Side-chain edits in a minibinder against catechol 2,3-dioxygenase

The target was catechol 2,3-dioxygenase from Pseudomonadota, or possibly one domain of it.

Target sequence: MKRFHVHIAVDNLQANIRFYSALFGAEPVIRKTDYAKWMLDDPLINFAISARGAKPGLDHVGIQADSDESLNEINQRLVQAGLSATEQKSAQCCYATSNKYWTVDPQGIAWEAFHSLTTIPTFGQDVPVPVKTSSCCSA

Starting binder sequence: GEIIKIDVDFKGFKSIVYVRKRENGYYDFYFDMDLNGEAEFMLVLKEKEANKLKDSLINIKNFTKERYQFLFSYADEEDFDLLYFLEQLYKLSQ

The predicted pose of the binder on its target:
Amino acid sequence: MKRFHVHIAVDNLQANIRFYSALFGAEPVIRKTDYAKWMLDDPLINFAISARGAKPGLDHVGIQADSDESLNEINQRLVQAGLSATEQKSAQCCYATSNKYWTVDPQGIAWEAFHSLTTIPTFGQDVPVPVKTSSCCSA
Amino acid sequence: GEIIKIDVDFKGFKSIVYVRKRENGYYDFYFDMDLNGEAEFMLVLKEKEANKLKDSLINIKNFTKERYQFLFSYADEEDFDLLYFLEQLYKLSQ
């Protein structure tokens, strides 16, 4: 089961949390001082907003895949159509790794296909304690 | 709503979690993982899942694989504080 992903850059986190919570009829499941995320089953969406100084508006859209196989199929369809996607290695952070493909549509909109919920195979080994920064796992 | 403070201390893993029930039936969980009086993040859950998390924060034996997988399903690499917290609870519940 895949989710449609949207990331909006905003200039006022609280006002947008109020707006999107009303629009979706649901509260964001995760909130930080500069970030909020809704994970909905109806519509099937991963909707995130951030107040991190980027130009307000649509930052990117994407597809959250439910497996590495499902993610690889998306890339293969793009290749079969003569299109290309840029694979991005995500930095291993804390207890998760991800594989992503980025492509740009004909309008210049960035599209992300990702599966980011893979646990590290070395579960049970010592892992550094996360520092309190918003960039630890995004690098 | 009334704020409940839960002191998490399992084998040296320490955190403070503040829990507030909203009027709309959702529960806010504020996680102060570095114990400085400021939460690193907030998790918002409906009553059923909120009660399960409260039970697990009080008694680590209640933190099952199913509860871990459910909460993990909300996370991606952006949510590294949540991922770390869940991993510590799960490891210590074994």
């Amino acid at each position: 089961m895949k989710r449609f992903h949207v990331h909006i850059a905003v200039d006022n986190l609280q006002a947008n949390i109020r707006f999107y919570s009303a629009l979706f009829g649901a509260e964001p499941v995760i909130r930080k001082t500069d970030y909020a995320k809704w994970m909905l089953d109806d519509p099937l969406i991963n909707f995130a907003i951030s107040a991190r100084g980027a130009k307000p508006g649509l930052d990117h859209v994407g597809i959250q895949a439910d497996s590495d196989e499902s993610l690889n199929e998306i890339n293969q369809r793009l290749v079969q159509a003569g299109l290309s996607a840029t694979e991005q290695k995500s930095a291993q952070c804390c207890y998760a790794t991800s594989n992503k493909y980025w492509t740009v549509d004909p309008q210049g909109i960035a599209w992300e296909a990702f599966h980011s919920l893979t646990t590290i195979p070395t579960f049970g080994q010592d892992v550094p304690v996360p520092v309190k920064t918003s960039s630890c796992c995004s690098a | 709503g009334e704020i409940i403070k839960i002191d998490v201390d399992f084998k040296g893993f320490k955190s403070i979690v503040y829990v507030r029930k909203r009027e709309n039936g959702y529960y806010d969980f504020y996680f102060d993982m570095d114990l400085n009086g400021e939460a690193e993040f907030m998790l918002v859950l409906k009553e059923k899942e909120a009660n399960k998390l409260k039970d697990s924060l009080i008694n680590i034996k209640n933190f099952t694989k199913e509860r871990y997988q459910f909460l993990f399903s909300y996370a991606d690499e952006e949510d590294f504080d949540l991922l770390y917290f869940l991993e510590q609870l799960y490891k210590l519940s074994q």

Nothing was measured in the laboratory; all structures and effects on binding are computed predictions.

1. Changing binder glutamate 40 to glutamine and glutamate 77 to phenylalanine was predicted to greatly underperform the parent, the best design so far. Strand residue Glu40 had only grazed the target, while loop residue Glu77 had formed a salt bridge with target Lys100. Phenylalanine cannot pair with that charge, a plausible cost, but no reliable pose emerged and the edits were not separated.

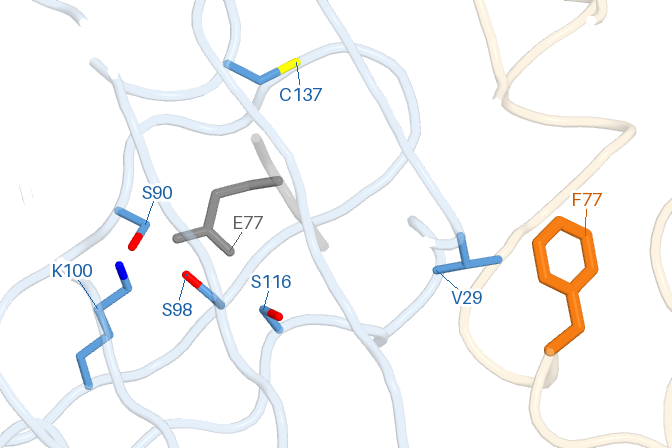
Glutamate 77 to phenylalanine, laid onto the parent's pose near target Ser98 and Lys100, with the old side chain gray, the new one orange and target residues blue. Each close-up shows one of several predicted models, with close polar atoms joined by dashes; the text goes by what most predictions agree on, which may be fewer bonds.

2. Phenylalanine 80 to glutamine, in the binder's third helix, was predicted to help binding and was carried forward. Glutamine still lay against target Cys94 and Cys137, as the ring had, and added a hydrogen bond to the backbone of target Tyr95. An exposed backbone probably suits an amide better than a phenyl ring, although binder Gln88 lost its own bond to Tyr95.

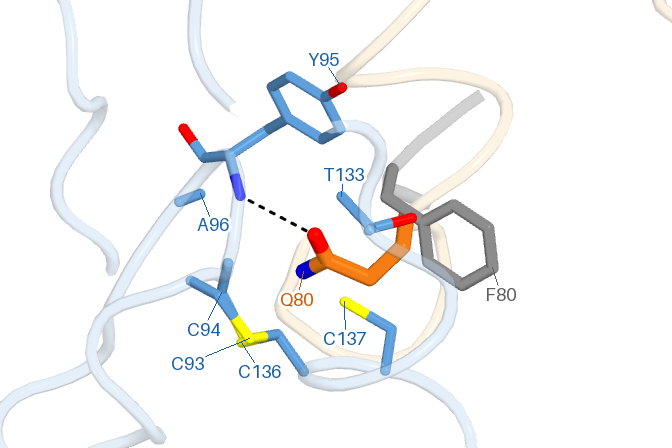
Phenylalanine 80 to glutamine beside target Cys94, Tyr95 and Cys137.

3. Glutamate 78 to aspartate with glutamine 80 to phenylalanine gave much weaker predicted binding. The shorter loop acid kept a backbone hydrogen bond to target Lys32 but lost the salt bridges to Lys32 and Arg52 and the contact with Tyr35. Phe80 rested on target Cys93, without the bond to Tyr95. Either loss could have contributed.

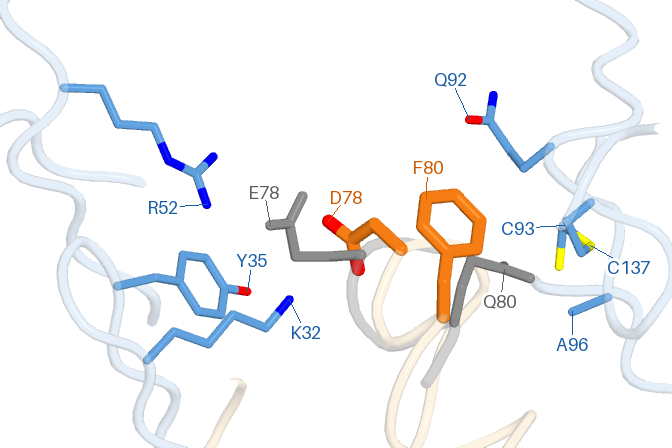
Glutamine 80 to phenylalanine and glutamate 78 to aspartate, with target Lys32, Tyr35, Arg52 and Cys93.

4. With tyrosine 26 to glutamine and tyrosine 84 to tryptophan, the binder was expected to bind far more weakly than the parent. Tyr26, on a strand, had lain against target Glu27, and helical Tyr84 against target Tyr95. The variant could not be placed with confidence, leaving the cause unresolved.

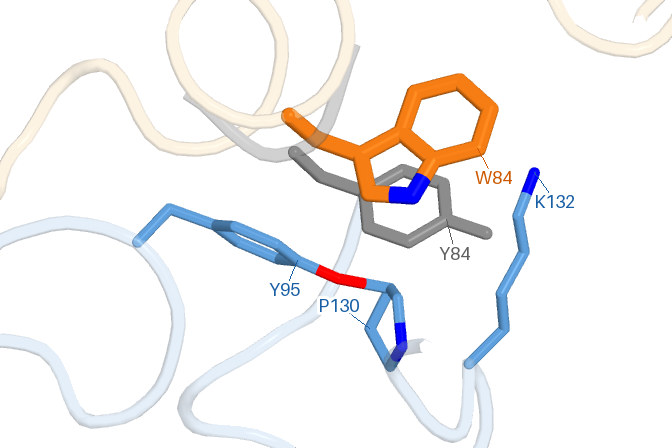
Tyrosine 84 to tryptophan near target Tyr95 and Pro130.

5. Aspartate 79 to tyrosine with leucine 83 to phenylalanine fell far below the parent in the prediction. Loop residue Asp79 had touched target Ile30 and paired with Lys37, while helical Leu83 had met target Ala96. Lost charge or added bulk might be responsible, but there was no dependable pose to examine.

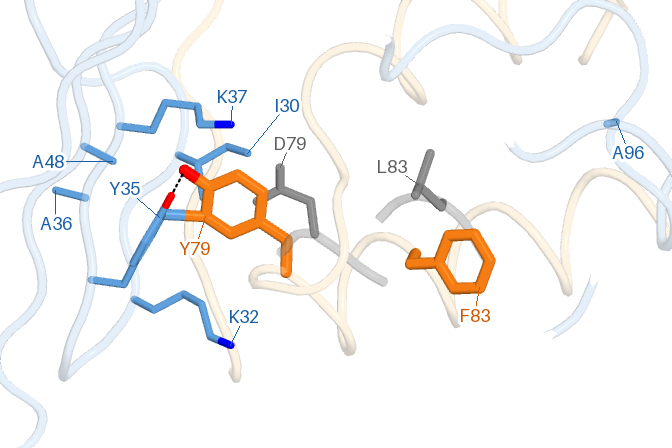
Aspartate 79 to tyrosine and leucine 83 to phenylalanine, with target Ile30, Lys37 and Ala96.

6. Leucine 83 to valine with tyrosine 90 to isoleucine, both in the third helix, was predicted to be roughly binding-neutral, and the parent was retained. Val83 met target Leu117 instead of Ala96, and Ile90 gave up the tyrosine's contact with target Phe123. These hydrophobic contacts appeared adaptable, unless the effects cancelled.

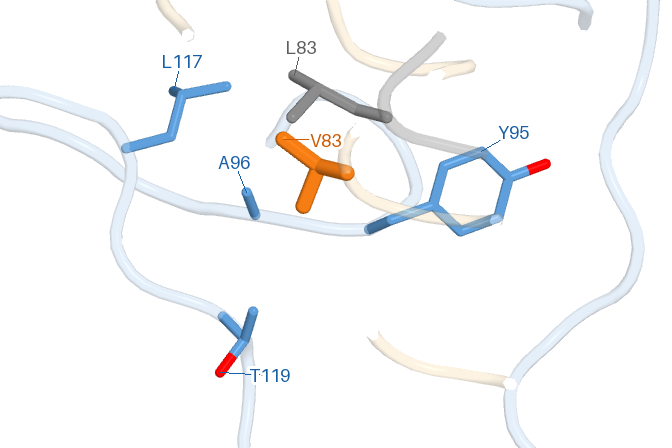
Leucine 83 to valine near target Ala96 and Leu117.

7. Methionine 42 to isoleucine with asparagine 51 to lysine gave stronger predicted binding, and both were adopted. Ile42, in the fourth strand, preserved the methionine's packing and backbone pairing with target Arg31. Position 51, in the first helix, made no lasting target contact in either form. The contacts did not explain the gain, though a β-branched residue may steady a strand.

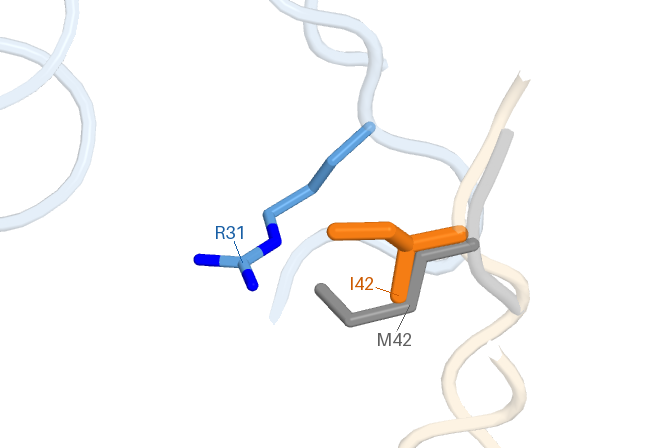
Methionine 42 to isoleucine beside target Arg31.

8. Valine 44 to methionine with glutamine 80 to phenylalanine was predicted to bind much more weakly than the parent. Met44 kept the strand's backbone bond to target Val29, but its longer side chain reached Pro28, Ile30 and Arg31, and the pose shifted. Phe80 lay on target Cys94 and Cys137. Round 2 suggested that restoring this ring accounted for some of the loss.

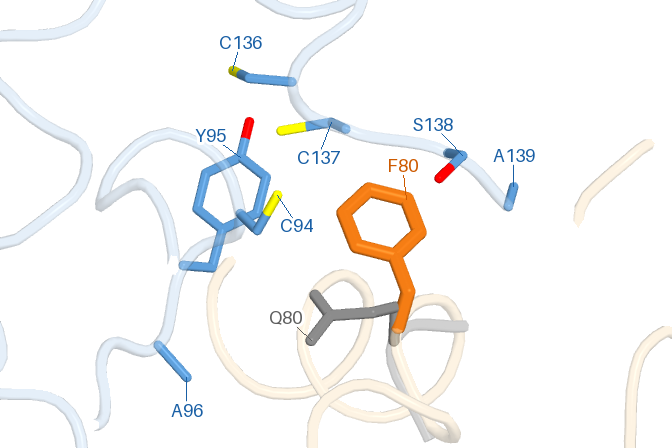
Glutamine 80 to phenylalanine near target Cys94, Tyr95 and Cys137.

9. Aspartate 76 to serine with aspartate 81 to asparagine was computed to underperform the parent. Loop residue Asp76 had formed a salt bridge with target Lys37 and a hydrogen bond with Asn46; serine managed only a hydrogen bond to Lys37. Helical Asp81 had scarcely reached the target, so the lost charge at 76 was the likelier cause.

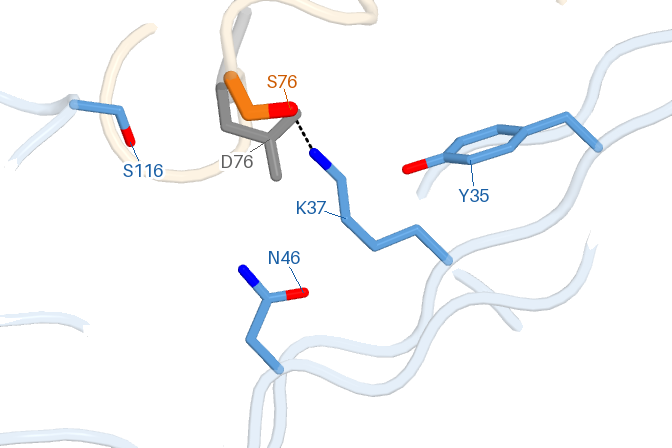
Aspartate 76 to serine beside target Lys37 and Asn46.

10. Alanine 75 to leucine, in the same loop, hindered predicted binding. Like alanine, leucine only brushed target Lys37 and Ser116, and it added a faint contact with Leu117. Meanwhile binder Asp79 left target Ile30, and binder Tyr90 left target Ile120. The extra bulk seemed to disturb other contacts for little return.

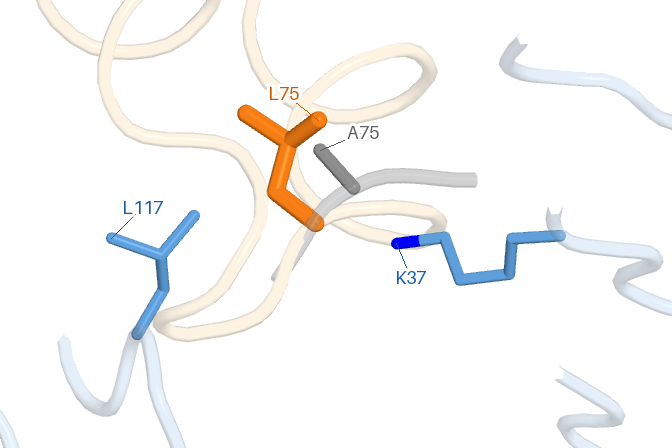
Alanine 75 to leucine near target Lys37 and Leu117.

11. Glutamate 40 to methionine with alanine 75 to leucine gave far weaker modelled binding. Met40, like the glutamate, merely grazed target Lys32. Leu75 now settled on target Ile30, but despite new contacts elsewhere, binder Asp76 lost its bond to target Asn46. Comparison with round 10 suggested a further cost from replacing Glu40, for which its own contacts offered no explanation.

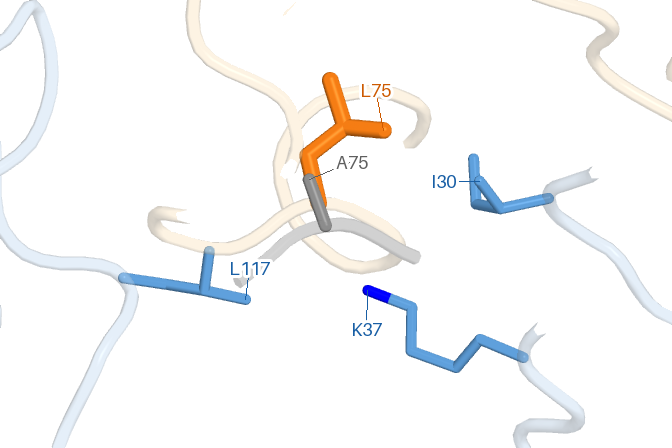
Alanine 75 to leucine with target Ile30, Lys37 and Leu117.

12. With aspartate 28 to asparagine and leucine 43 to aspartate, both in strands, the binder was predicted to bind far more weakly than the parent. Asp28 had lightly touched target Arg31, and Leu43 had rested on target Val29. A carboxylate would suit that nonpolar contact poorly, although no credible pose was available to support this explanation.

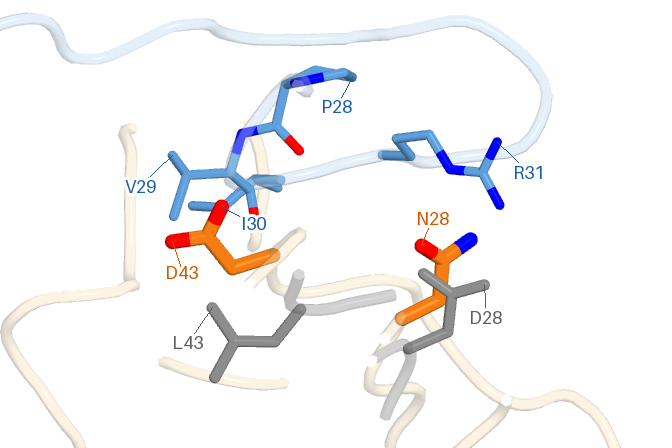
Leucine 43 to aspartate and aspartate 28 to asparagine, laid onto the parent's pose near target Val29 and Arg31.

13. Valine 44 to threonine with glutamate 77 to aspartate was predicted to outperform the parent, and both were carried forward. Thr44 kept the backbone pairing with target Val29, though not the packing. Asp77 retained the salt bridge to target Lys100, left Ser98 and no longer lay close to Glu112, which may have eased repulsion. Binder Asp28 also gained a salt bridge to target Arg31. Neither edit could be credited alone.

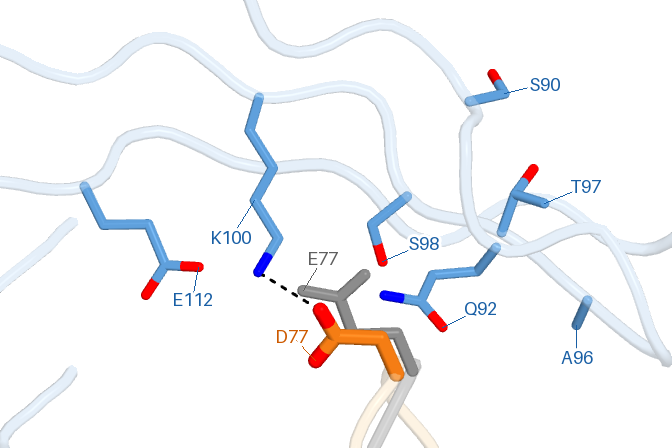
Glutamate 77 to aspartate among target Ser98, Lys100 and Glu112.

14. Aspartate 76 to tryptophan severely hindered computed binding. The indole lay against target His5, Glu112 and Phe114, but the links to Lys37 and Asn46 disappeared, as did the salt bridge from binder Glu78 to target Lys32. Together with round 9, this suggested that the site needed a compact acid more than added surface.

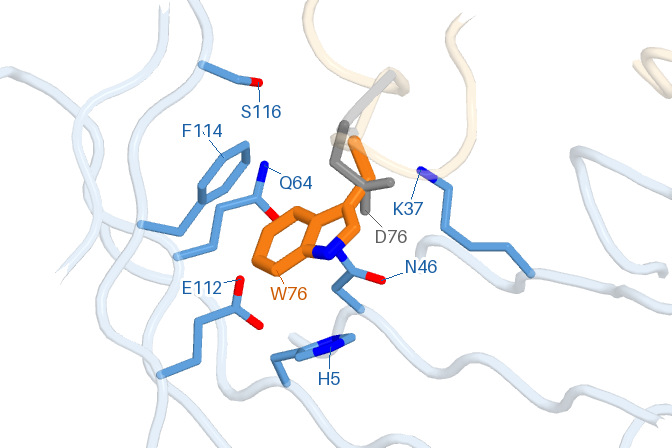
Aspartate 76 to tryptophan with target His5, Lys37, Asn46, Glu112 and Phe114.

15. Lysine 54 to methionine was about equivalent to the parent in predicted binding and was not adopted. Neither side chain at this first-helix position engaged the target consistently, which probably explained the indifference.

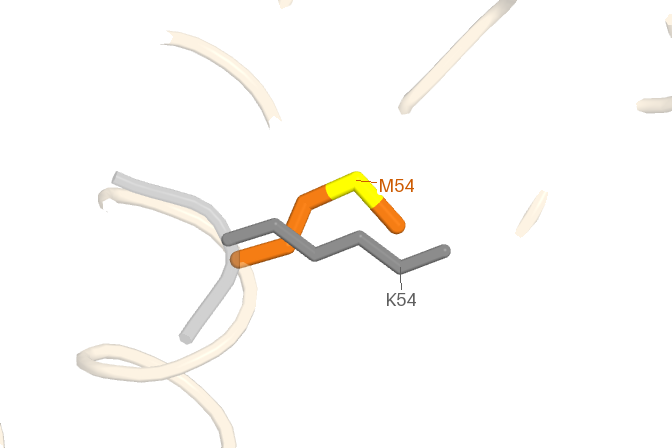
Lysine 54 to methionine, with no target residue near enough to draw.

16. With leucine 82 to alanine, the binder was expected to bind more weakly than the parent. This third-helix leucine had only skimmed target Ile30, and alanine made no persistent contact. So light a contact hardly explained the loss; the leucine may also have supported the binder's own fold.

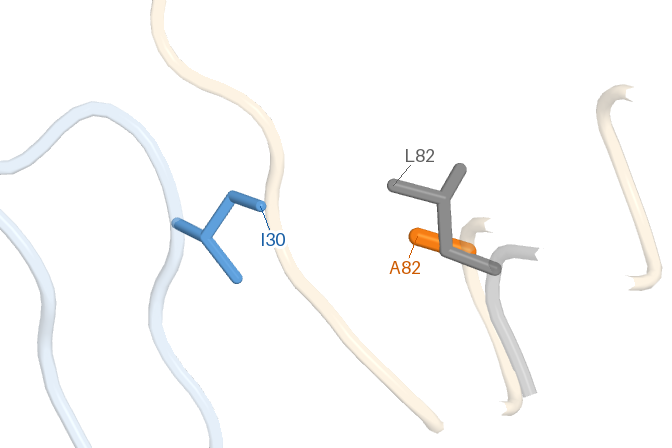
Leucine 82 to alanine near target Ile30.

17. Glutamate 78 to aspartate with glutamate 87 to glutamine underperformed the parent in the prediction. Asp78 still touched target Tyr35 but lost the bonds to Lys32 and Arg52. Helical Gln87 exchanged contact with target Ile120 for packing on Tyr95 and Pro121 and a hydrogen bond to the Tyr95 backbone. These new contacts apparently did not compensate.

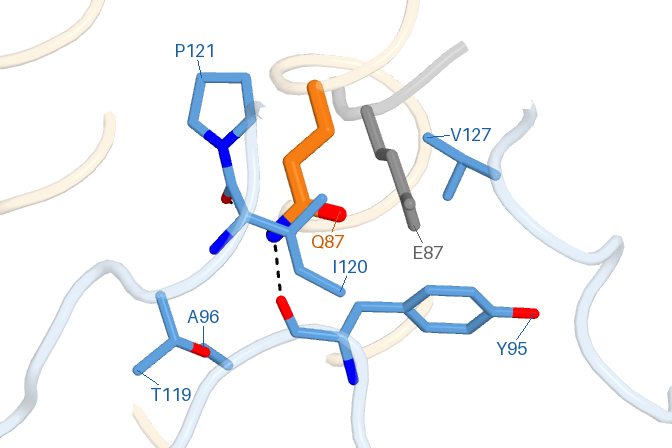
Glutamate 87 to glutamine near target Tyr95, Ile120 and Pro121.

18. Glutamate 78 to aspartate alone was predicted to hinder binding. Asp78 held no stable target contact, and binder Asp76 lost its bond to target Asn46. As in rounds 3 and 17, the charge was preserved but the salt bridges were not, implying that glutamate's extra methylene was needed to reach target Lys32 and Arg52.

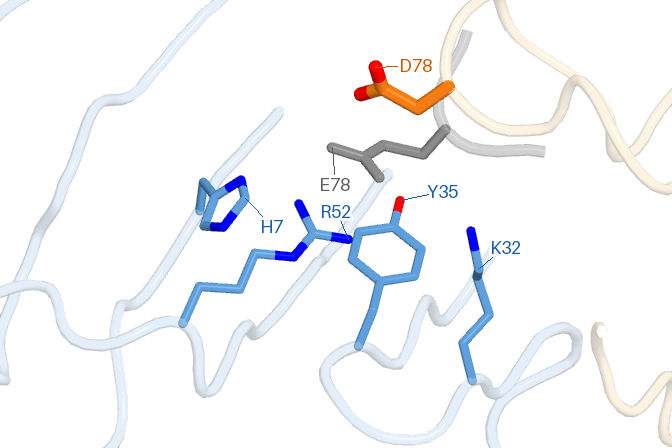
Glutamate 78 to aspartate with target Lys32, Tyr35 and Arg52.

19. Tyrosine 68 to glycine with tyrosine 74 to proline, both in the second helix, gave much weaker predicted binding. Tyr68 had hydrogen-bonded to target Thr118 and touched Ile120; Tyr74 had covered target Val29 and Met39 and bonded through its backbone to Lys37. The edits removed both rings and may have destabilised the helix, but no trustworthy pose was obtained.

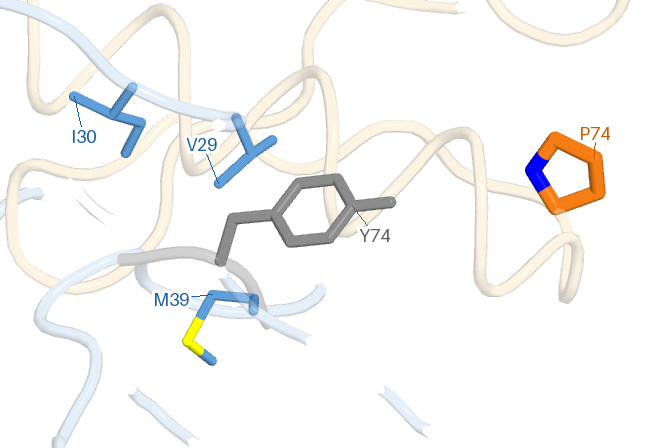
Tyrosine 74 to proline, laid onto the parent's pose near target Val29 and Met39.

The best design was that of round 13, which differed from the start by Ile42, Thr44, Lys51, Asp77 and Gln80. It was predicted to bind far better than the start, with a confidently modelled interface.

Final binder sequence: GEIIKIDVDFKGFKSIVYVRKRENGYYDFYFDMDLNGEAEFILTLKEKEAKKLKDSLINIKNFTKERYQFLFSYADDEDQDLLYFLEQLYKLSQ

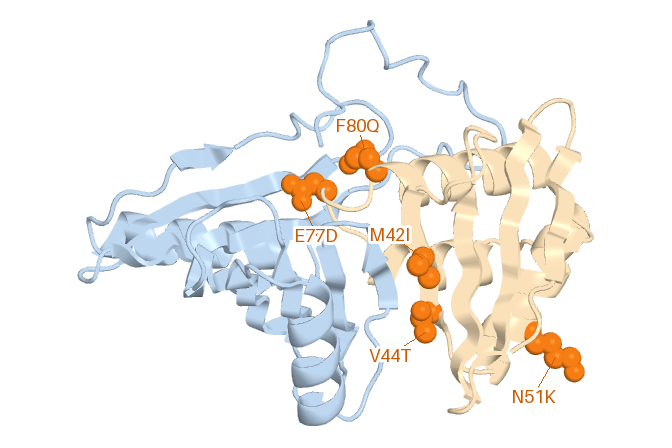
The final complex, with the target pale blue, the binder pale orange and side chains that differ from the start as orange spheres.

The predictions favored a binder strand paired with the target backbone at Val29 and Arg31, with β-branched residues at binder positions 42 and 44 and leucine at 43. They also favored an acidic loop of well-matched lengths: aspartates at 76 and 79 for target Lys37, aspartate at 77 for Lys100, and the longer glutamate at 78 for Lys32 and Arg52. Binder position 80 preferred an amide able to bond to the target backbone around Tyr95, and leucine was preferred to alanine at 82. Binder tyrosines 26, 68, 74 and 84 supplied packing, although none was tested alone. The changes to avoid, on these predictions, were removing the loop's charges, shortening Glu78, adding bulk at 75 or 76, and placing phenylalanine at 80.